# Side-chain changes in a minibinder against an SsgA family regulator

The site on this target, an SsgA family sporulation and cell division regulator from Actinomycetota, poses a problem of mixed chemistry. Its strands present largely nonpolar side chains, while the adjoining loops add charged ones. A binder must cover the former without burying the latter unpaired.

Target sequence: MSSSTTVSAELGLRLVVPGRPAVPLLAGLDYASDDPYAIRMTFYVGNDDPVEWIFARELLTVGIVRPVGDGDVRVGPGTDRILHISLSSPFGTALFEVPLAPLADFLHQTYRLVSAGHESEFVDIDVELENLLWPS

Starting binder, 64 residues with three helices: PITKEEIREIIDEFLPPESGPLLAAVEFMSDRAALRFAEMAAPYYFPDPDERERFIERLREAAQ

The two are predicted to dock like this:
Amino acid sequence: MSSSTTVSAELGLRLVVPGRPAVPLLAGLDYASDDPYAIRMTFYVGNDDPVEWIFARELLTVGIVRPVGDGDVRVGPGTDRILHISLSSPFGTALFEVPLAPLADFLHQTYRLVSAGHESEFVDIDVELENLLWPS
Amino acid sequence: PITKEEIREIIDEFLPPESGPLLAAVEFMSDRAALRFAEMAAPYYFPDPDERERFIERLREAAQ
């Protein structure tokens, strides 16, 4: 592998608060072929302090068609071409409404870069084992 | 410097019935990001300008 290739997109999403207007958020989506299982979602809450979430790519992809969960994260179809992402904590659950079309387009571009089932071909296991066995 | 635990307490003080989603979101942030998020979100949670100002002042006082 001579280089890492990336896919990026930007979308607006909404944090749902029952009985109050939803909070609009701007989010960046990033994917890199040298981290092929993961999607990085970056929420912008000011210029200096972005919030980063890491999602399994497969979790988001499956969540487009049916409810699915992994630990504190649940993804599933909403209404009106919206995807629901919920993050659960001991203090409550944050529900985000994500526009389906731009998310699906972003995921499609990531699969053009690294096909489903071929992610391991983009990870250098010998380098990873050396780092575990002989850390600096 | 304010911690997200302190921010969570302030949010709950001002919005106990509606605070769950905001509290959950803050848990997944750093202390600094949580403060910025609470300030950014305040107009959406507090349409009353006086209550909004009290909430923001409370955050600022705790952050000093």
């Amino acid at each position: 592998m001579s280089s890492s290739t990336t896919v990026s997109a930007e979308l607006g999403l909404r944090l749902v608060v029952p009985g109050r207007p939803a909070v609009p958020l701007l989010a960046g989506l990033d994917y890199a072929s040298d981290d092929p299982y993961a999607i990085r979602m970056t929420f912008y809450v000011g210029n200096d302090d972005p919030v980063e979430w890491i999602f399994a790519r497969e979790l988001l992809t499956v969540g487009i068609v049916r409810p699915v969960g992994d630990g504190d994260v649940r993804v599933g179809p909403g209404t009106d071409r919206i995807l629901h992402i919920s993050l659960s904590s001991p203090f409550g659950t944050a529900l985000f409404e994500v526009p389906l079309a731009p998310l699906a387009d972003f995921l499609h571009q990531t699969y053009r870069l690294v096909s489903a089932g071929h992610e391991s071909e983009f990870v250098d296991i010998d380098v990873e084992l050396e780092n575990l066995l002989w850390p600096s | 410097p304010i911690t997200k635990e302190e921010i969570r307490e302030i949010i709950d003080e001002f919005l106990p019935p509606e605070s769950g989603p905001l509290l959950a979101a803050v848990e997944f942030m750093s202390d600094r990001a949580a403060l910025r998020f609470a300030e950014m979100a305040a107009p959406y949670y507090f349409p009353d300008p006086d209550e909004r100002e009290r909430f923001i002042e409370r955050l600022r006082e705790a952050a000093q």

All structures were predicted, and all changes in binding were computed from them rather than measured. Each variant was made from the working design, the best so far, and compared with it. Mutated positions belong to the binder, and the residues they contact belong to the target.

## 1. Tyrosine 45 to phenylalanine

Tyr45, in helix 3, lay against the target's Val17 and Val23 and made a backbone hydrogen bond with Arg20. On a first look, the mutation seemed to help predicted binding, and it entered the working design. Phe45 kept these contacts and also packed against Arg20. Removing the hydroxyl probably made the ring easier to bury beside the valines.

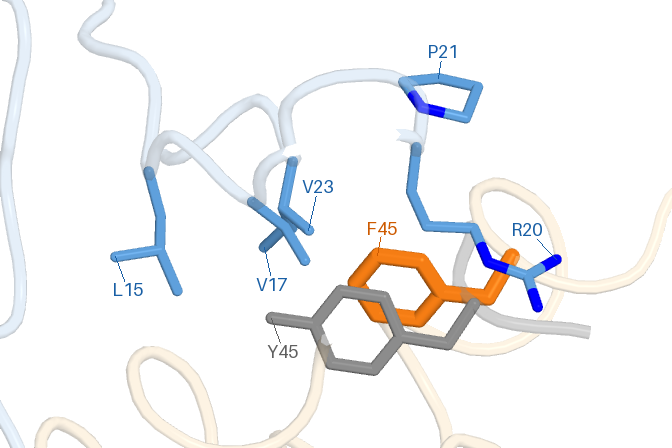
Tyrosine 45 to phenylalanine near Val17, Arg20 and Val23, with the old side chain gray, the new one orange and target residues blue. Dashes in these pictures mark polar contacts in a single prediction; the description keeps to bonds found in a majority of the models.

## 2. Tyrosine 44 to valine

Neighboring Tyr44 covered the target's Val23 and Pro24. The variant's predicted affinity sank below that of the working design. Val44 touched Pro21 and Val23 but not Pro24. Elsewhere, binder Leu22 lost contact with Val17, while binder Arg32 gained a salt bridge with Asp48. A short, branched side chain probably could not replace the ring's broad surface.

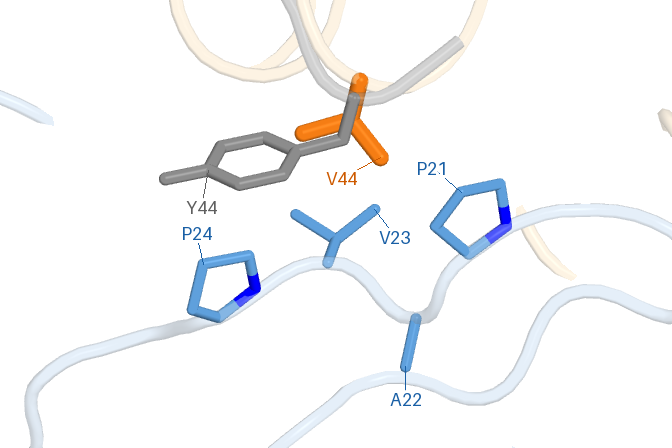
Tyrosine 44 to valine beside target residues Pro21, Val23 and Pro24.

## 3. Arginine 32 to serine

Arg32, in helix 3, only grazed the target's Asp48 and Asp49 at this stage. Upon mutation, the complex was predicted to form about as readily, and the working design was unchanged. Ser32 hydrogen-bonded to Asp49, while binder Arg36 lost contact with Val45. The small gain and loss may have canceled.

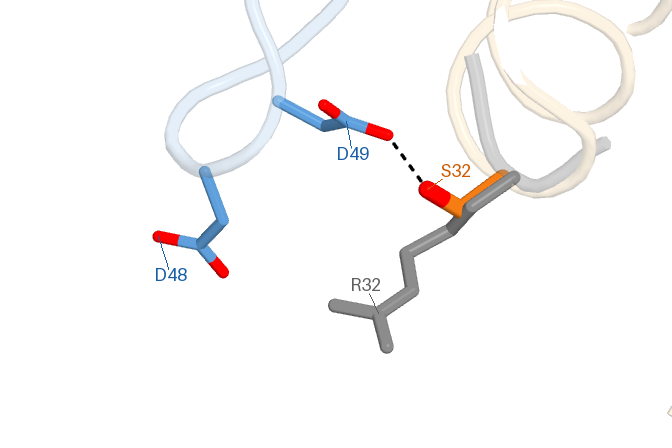
Arginine 32 to serine beside target residues Asp48 and Asp49.

## 4. Phenylalanine 28 to tryptophan

Phe28, in helix 2, rested on the target's Trp53, Leu87, Ser88 and Ser89. Relative to the working design, the mutation strengthened the modelled interaction, and it was carried forward. Trp28 retained Trp53 and Leu87, left Ser89, and reached Asp72 and Val73. It also hydrogen-bonded to the Ser88 backbone and formed a backbone hydrogen bond with Trp53. The indole's larger surface and NH donor plausibly suited this partly polar patch.

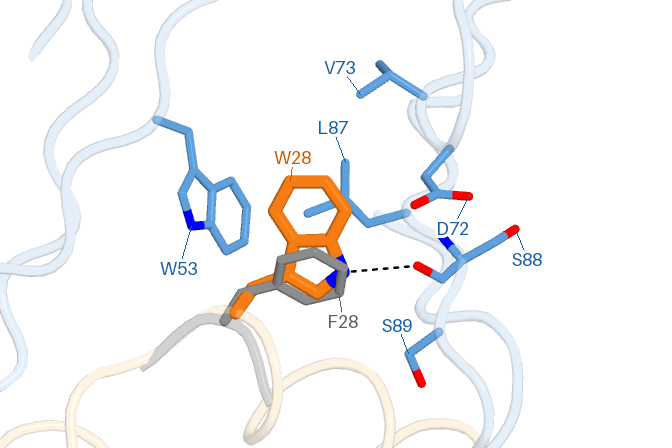
Phenylalanine 28 to tryptophan among target residues Trp53, Asp72, Leu87 and Ser88.

## 5. Phenylalanine 37 to glutamine

Phe37, in helix 3, contacted the target's Leu15 and Val45. The substitution appeared to hurt predicted binding severely, and no reliable bound arrangement emerged. These aliphatic residues offer an amide no side-chain hydrogen bonds, so glutamine probably removed a hydrophobic anchor without compensation.

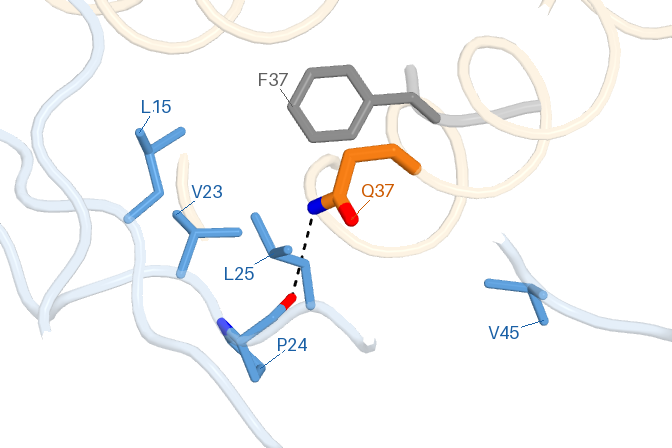
Phenylalanine 37 to glutamine near target residues Leu15, Leu25 and Val45.

## 6. Serine 30 to asparagine

Ser30, in the loop between helices 2 and 3, had no persistent contact with the target. Computed affinity stayed about level, and the mutation was not kept. Asn30 likewise found no steady partner, consistent with a polar exchange outside the interface.

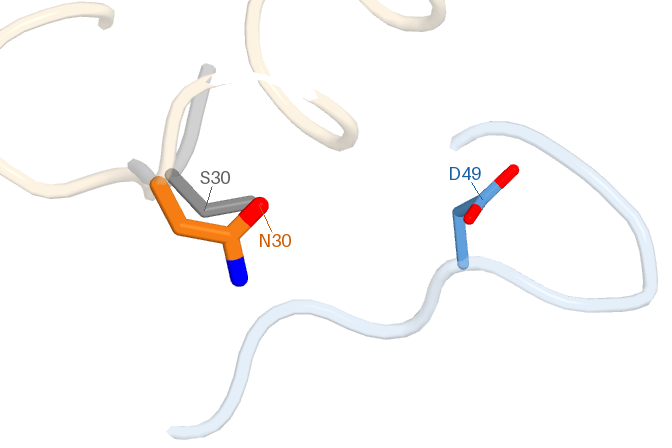
Serine 30 to asparagine, shown with target residue Asp49.

## 7. Glutamate 27 to alanine, tyrosine 44 to proline, phenylalanine 45 to methionine

Glu27, in helix 2, touched the target's Ser89 and Phe91. Tyr44 covered Val23 and Pro24, and Phe45 met Val23 and Arg20. With these mutations, the complex was predicted to form less readily. Ala27 kept only Phe91, Pro44 traded Pro24 for Pro21, and Met45 retained only the backbone bond with Arg20. Binder Met40 also lost Val23. Thinner coverage around Val23, or helix distortion by proline, could explain the decline, but this variant did not separate the causes.

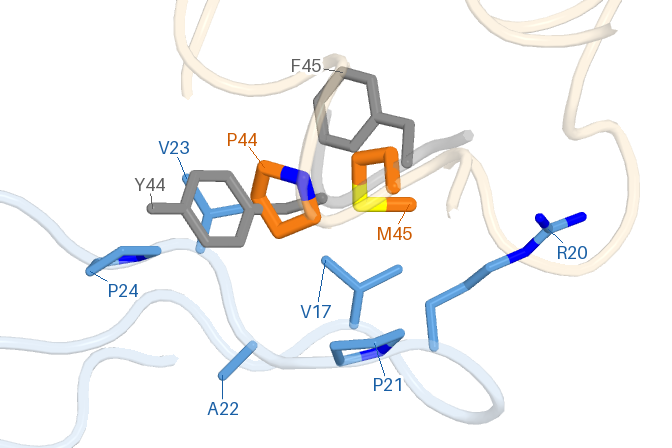
Tyrosine 44 to proline and phenylalanine 45 to methionine near target residues Arg20, Val23 and Pro24.

## 8. Leucine 23 to valine, arginine 36 to valine, proline 47 to aspartate

Leu23, in helix 2, lay on the target's Phe91. Arg36, in helix 3, touched Val45 and paired with Asp48, while Pro47, in the following loop, brushed Arg20. Together, the mutations made the modelled interaction much weaker. Both new valines retained the nonpolar contacts, and Asp47 formed a salt bridge with Arg20, but the Asp48 bridge from position 36 disappeared. That loss and valine's poor helix propensity may both have contributed.

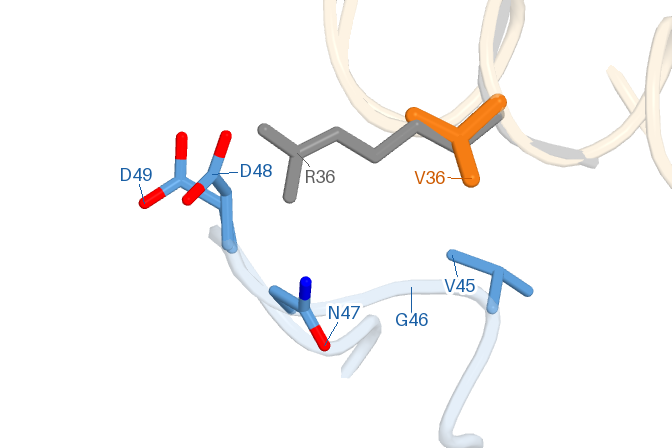
Arginine 36 to valine near target residues Val45, Asp48 and Asp49.

## 9. Proline 21 to methionine, arginine 32 to lysine, arginine 36 to lysine

Pro21, in helix 2, lightly touched the target's Val16, Pro18, Thr93 and Ala94. Arg32 now formed salt bridges with Asp48 and Asp49, and Arg36 met Asp48 and Val45. This combination looked strongly detrimental to predicted binding. Met21 rested on Pro18, and the lysines touched Asp49 and Val45, respectively, without forming salt bridges. Binder Glu18 also lost its bridge with Arg20. Conserving charge did not conserve ion pairing, although removing the proline may also have mattered.

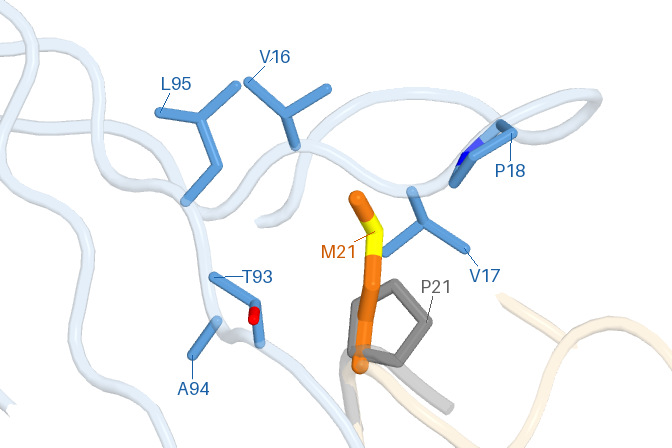
Proline 21 to methionine near target residues Val16, Pro18, Thr93 and Ala94.

## 10. Proline 47 to tryptophan

Pro47 made only glancing contact with the target's Arg20. The variant's predicted affinity fell below that of the working design. Trp47 settled against the target's Pro21, a new contact that does not explain the decline. Proline may have helped hold the binder's loop in shape.

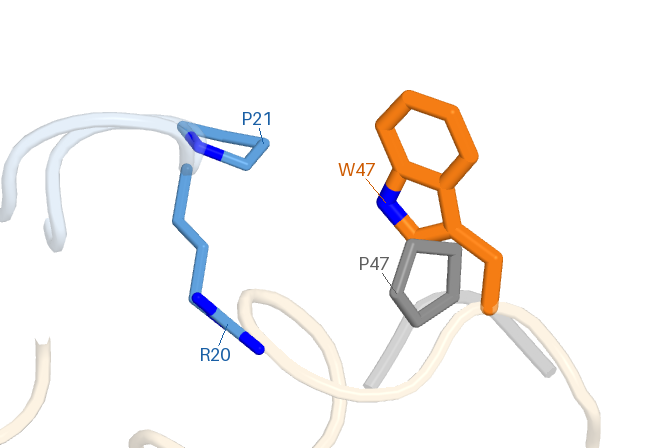
Proline 47 to tryptophan beside target residues Arg20 and Pro21.

## 11. Arginine 8 to leucine, alanine 25 to leucine, tyrosine 44 to phenylalanine

Arg8, in helix 1, leaned on the target's Phe91. Ala25, in helix 2, skimmed Leu15 and Ala94, and Tyr44 covered Val23 and Pro24. After these substitutions, the complex was expected to form far less readily, and the binder could not be placed with confidence. Crowding by Leu25 was one possible cause, but no mutation was tested alone.

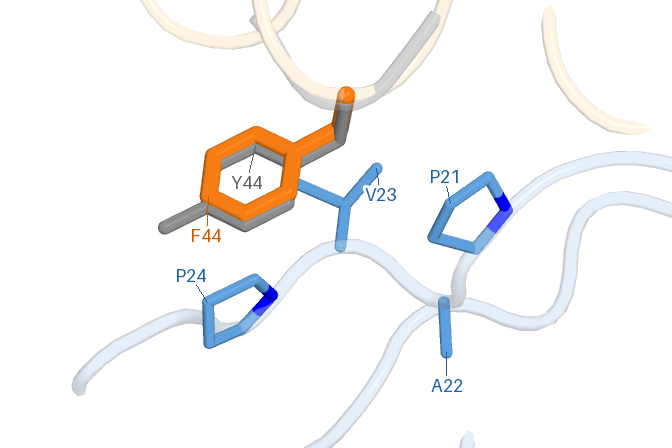
Tyrosine 44 to phenylalanine beside target residues Pro21, Val23 and Pro24.

## 12. Alanine 24 to isoleucine, arginine 32 to tyrosine, tyrosine 44 to tryptophan

Ala24, in helix 2, sat against the target's Gly92, Thr93 and Ala94. Arg32 paired with Asp48 and Asp49, and Tyr44 lay over Val23 and Pro24. The modelled interaction was much weaker than in the working design, with no dependable binding geometry. Isoleucine may have been too large for the close approach to the strand, though either other mutation could have contributed.

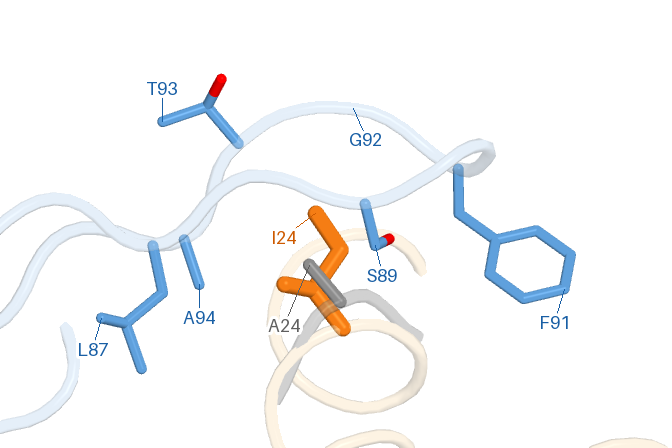
Alanine 24 to isoleucine near target residues Gly92, Thr93 and Ala94.

## 13. Glutamate 27 to alanine

Glu27, which touched the target's Ser89 and Phe91, was here mutated alone. The change seemed neutral for predicted binding and was not adopted. Ala27 retained Phe91, so the carboxylate and the Ser89 contact appeared dispensable. This pointed to positions 44 and 45 as the likelier source of the decline in variant 7.

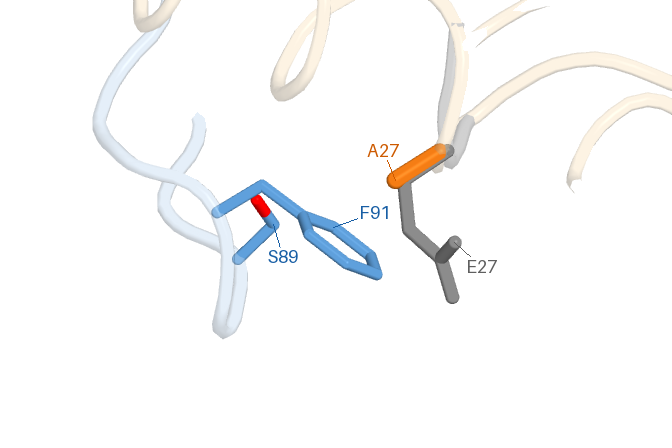
Glutamate 27 to alanine beside target residues Ser89 and Phe91.

## 14. Leucine 23 to phenylalanine

Leu23 rested against the target's Phe91. The variant's computed affinity dropped below that of the working design. Phe23 touched the same residue, so the contacts left the result unexplained. Leucine's shape may simply have fitted better.

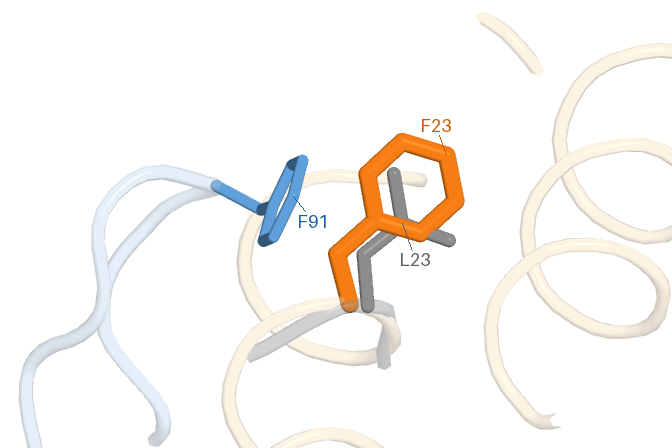
Leucine 23 to phenylalanine beside target residue Phe91.

## 15. Methionine 29 to valine, arginine 32 to histidine, tyrosine 44 to tryptophan

Met29, in the loop after helix 2, contacted the target's Val51. Arg32 bridged to Asp48 and Asp49, and Tyr44 covered Val23 and Pro24. With these mutations, the complex was predicted to form far less readily, and its structure remained uncertain. Valine has less reach than methionine, and histidine is usually uncharged. Trp44 had also appeared in variant 12, but its own effect was never isolated.

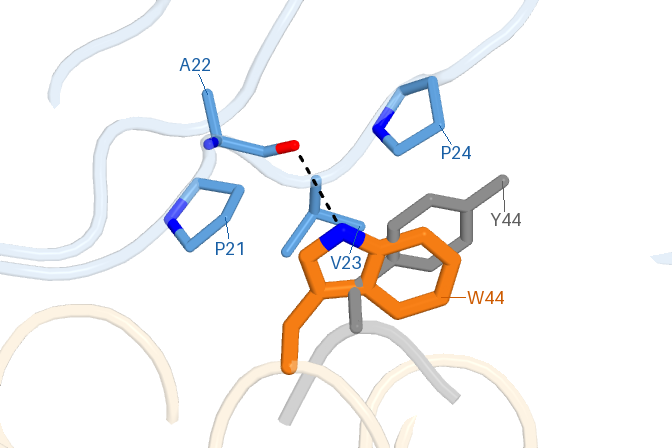
Tyrosine 44 to tryptophan beside target residues Pro21, Val23 and Pro24.

## 16. Glutamate 18 to asparagine, tryptophan 28 to phenylalanine, methionine 40 to tyrosine

Glu18, in the loop before helix 2, formed a salt bridge with the target's Arg20. Trp28 occupied the patch around Trp53, and Met40, in helix 3, touched Val23. Relative to the working design, these mutations strengthened the predicted interaction, and all were retained.

Asn18 gave up the salt bridge and only brushed Pro18. Phe28 kept the backbone bond with Trp53 and packed against Trp53, Asp72, Leu87 and Ser88. Tyr40 spread across Val23, Pro24, Leu25 and Val45 and hydrogen-bonded to the Pro24 backbone. The backbone bond with Arg20 shifted from binder Phe45 to Tyr44, Phe45 left Val23, and Pro47 closed against Arg20. The broader coverage by Tyr40 was a plausible source of the gain, but no variant tested it separately.

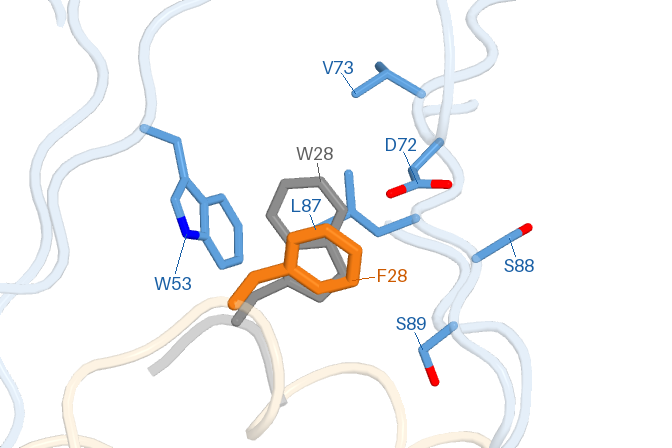
Tryptophan 28 to phenylalanine among target residues Trp53, Asp72, Leu87 and Ser88.

## The resulting design

Variant 16 was the best overall, with a confidently modelled interface and much stronger predicted binding than the start. It differed from the starting binder by Asn18, Tyr40 and Phe45, position 28 having returned to phenylalanine.

Final sequence: PITKEEIREIIDEFLPPNSGPLLAAVEFMSDRAALRFAEYAAPYFFPDPDERERFIERLREAAQ

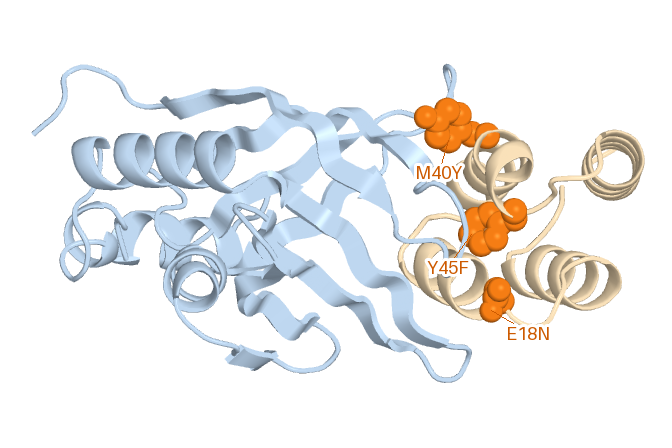
The final complex, with the target pale blue, the binder pale orange and side chains that differ from the start as orange spheres.

## What the predictions favor

The predictions favor aromatic side chains along helix 3, covering the target's nonpolar surface from Leu15 to Leu25 and at Val45. Single mutations supported phenylalanine over glutamine at 37, tyrosine over valine at 44, and phenylalanine over tyrosine at 45. Tyrosine at 40 added a hydrogen bond to the target backbone, although its benefit was inferred from a combined change.

On helix 2, they favor an aromatic residue at 28 against the target's Trp53 and Leu87. Tryptophan outperformed phenylalanine in a direct comparison, though the best design carried phenylalanine. Leucine suited position 23 beside Phe91. More tentatively, positions 24 and 25 should stay small, Met29 should remain against Val51, and arginines at 32 and 36 suit the acidic loop. Positions 27, 30 and 32 each tolerated a single substitution without gain.

The predictions argue against a polar residue at 37, a small one at 44, and added aromatic bulk at 23 or 47. An extra contact or salt bridge did not by itself ensure stronger modelled binding.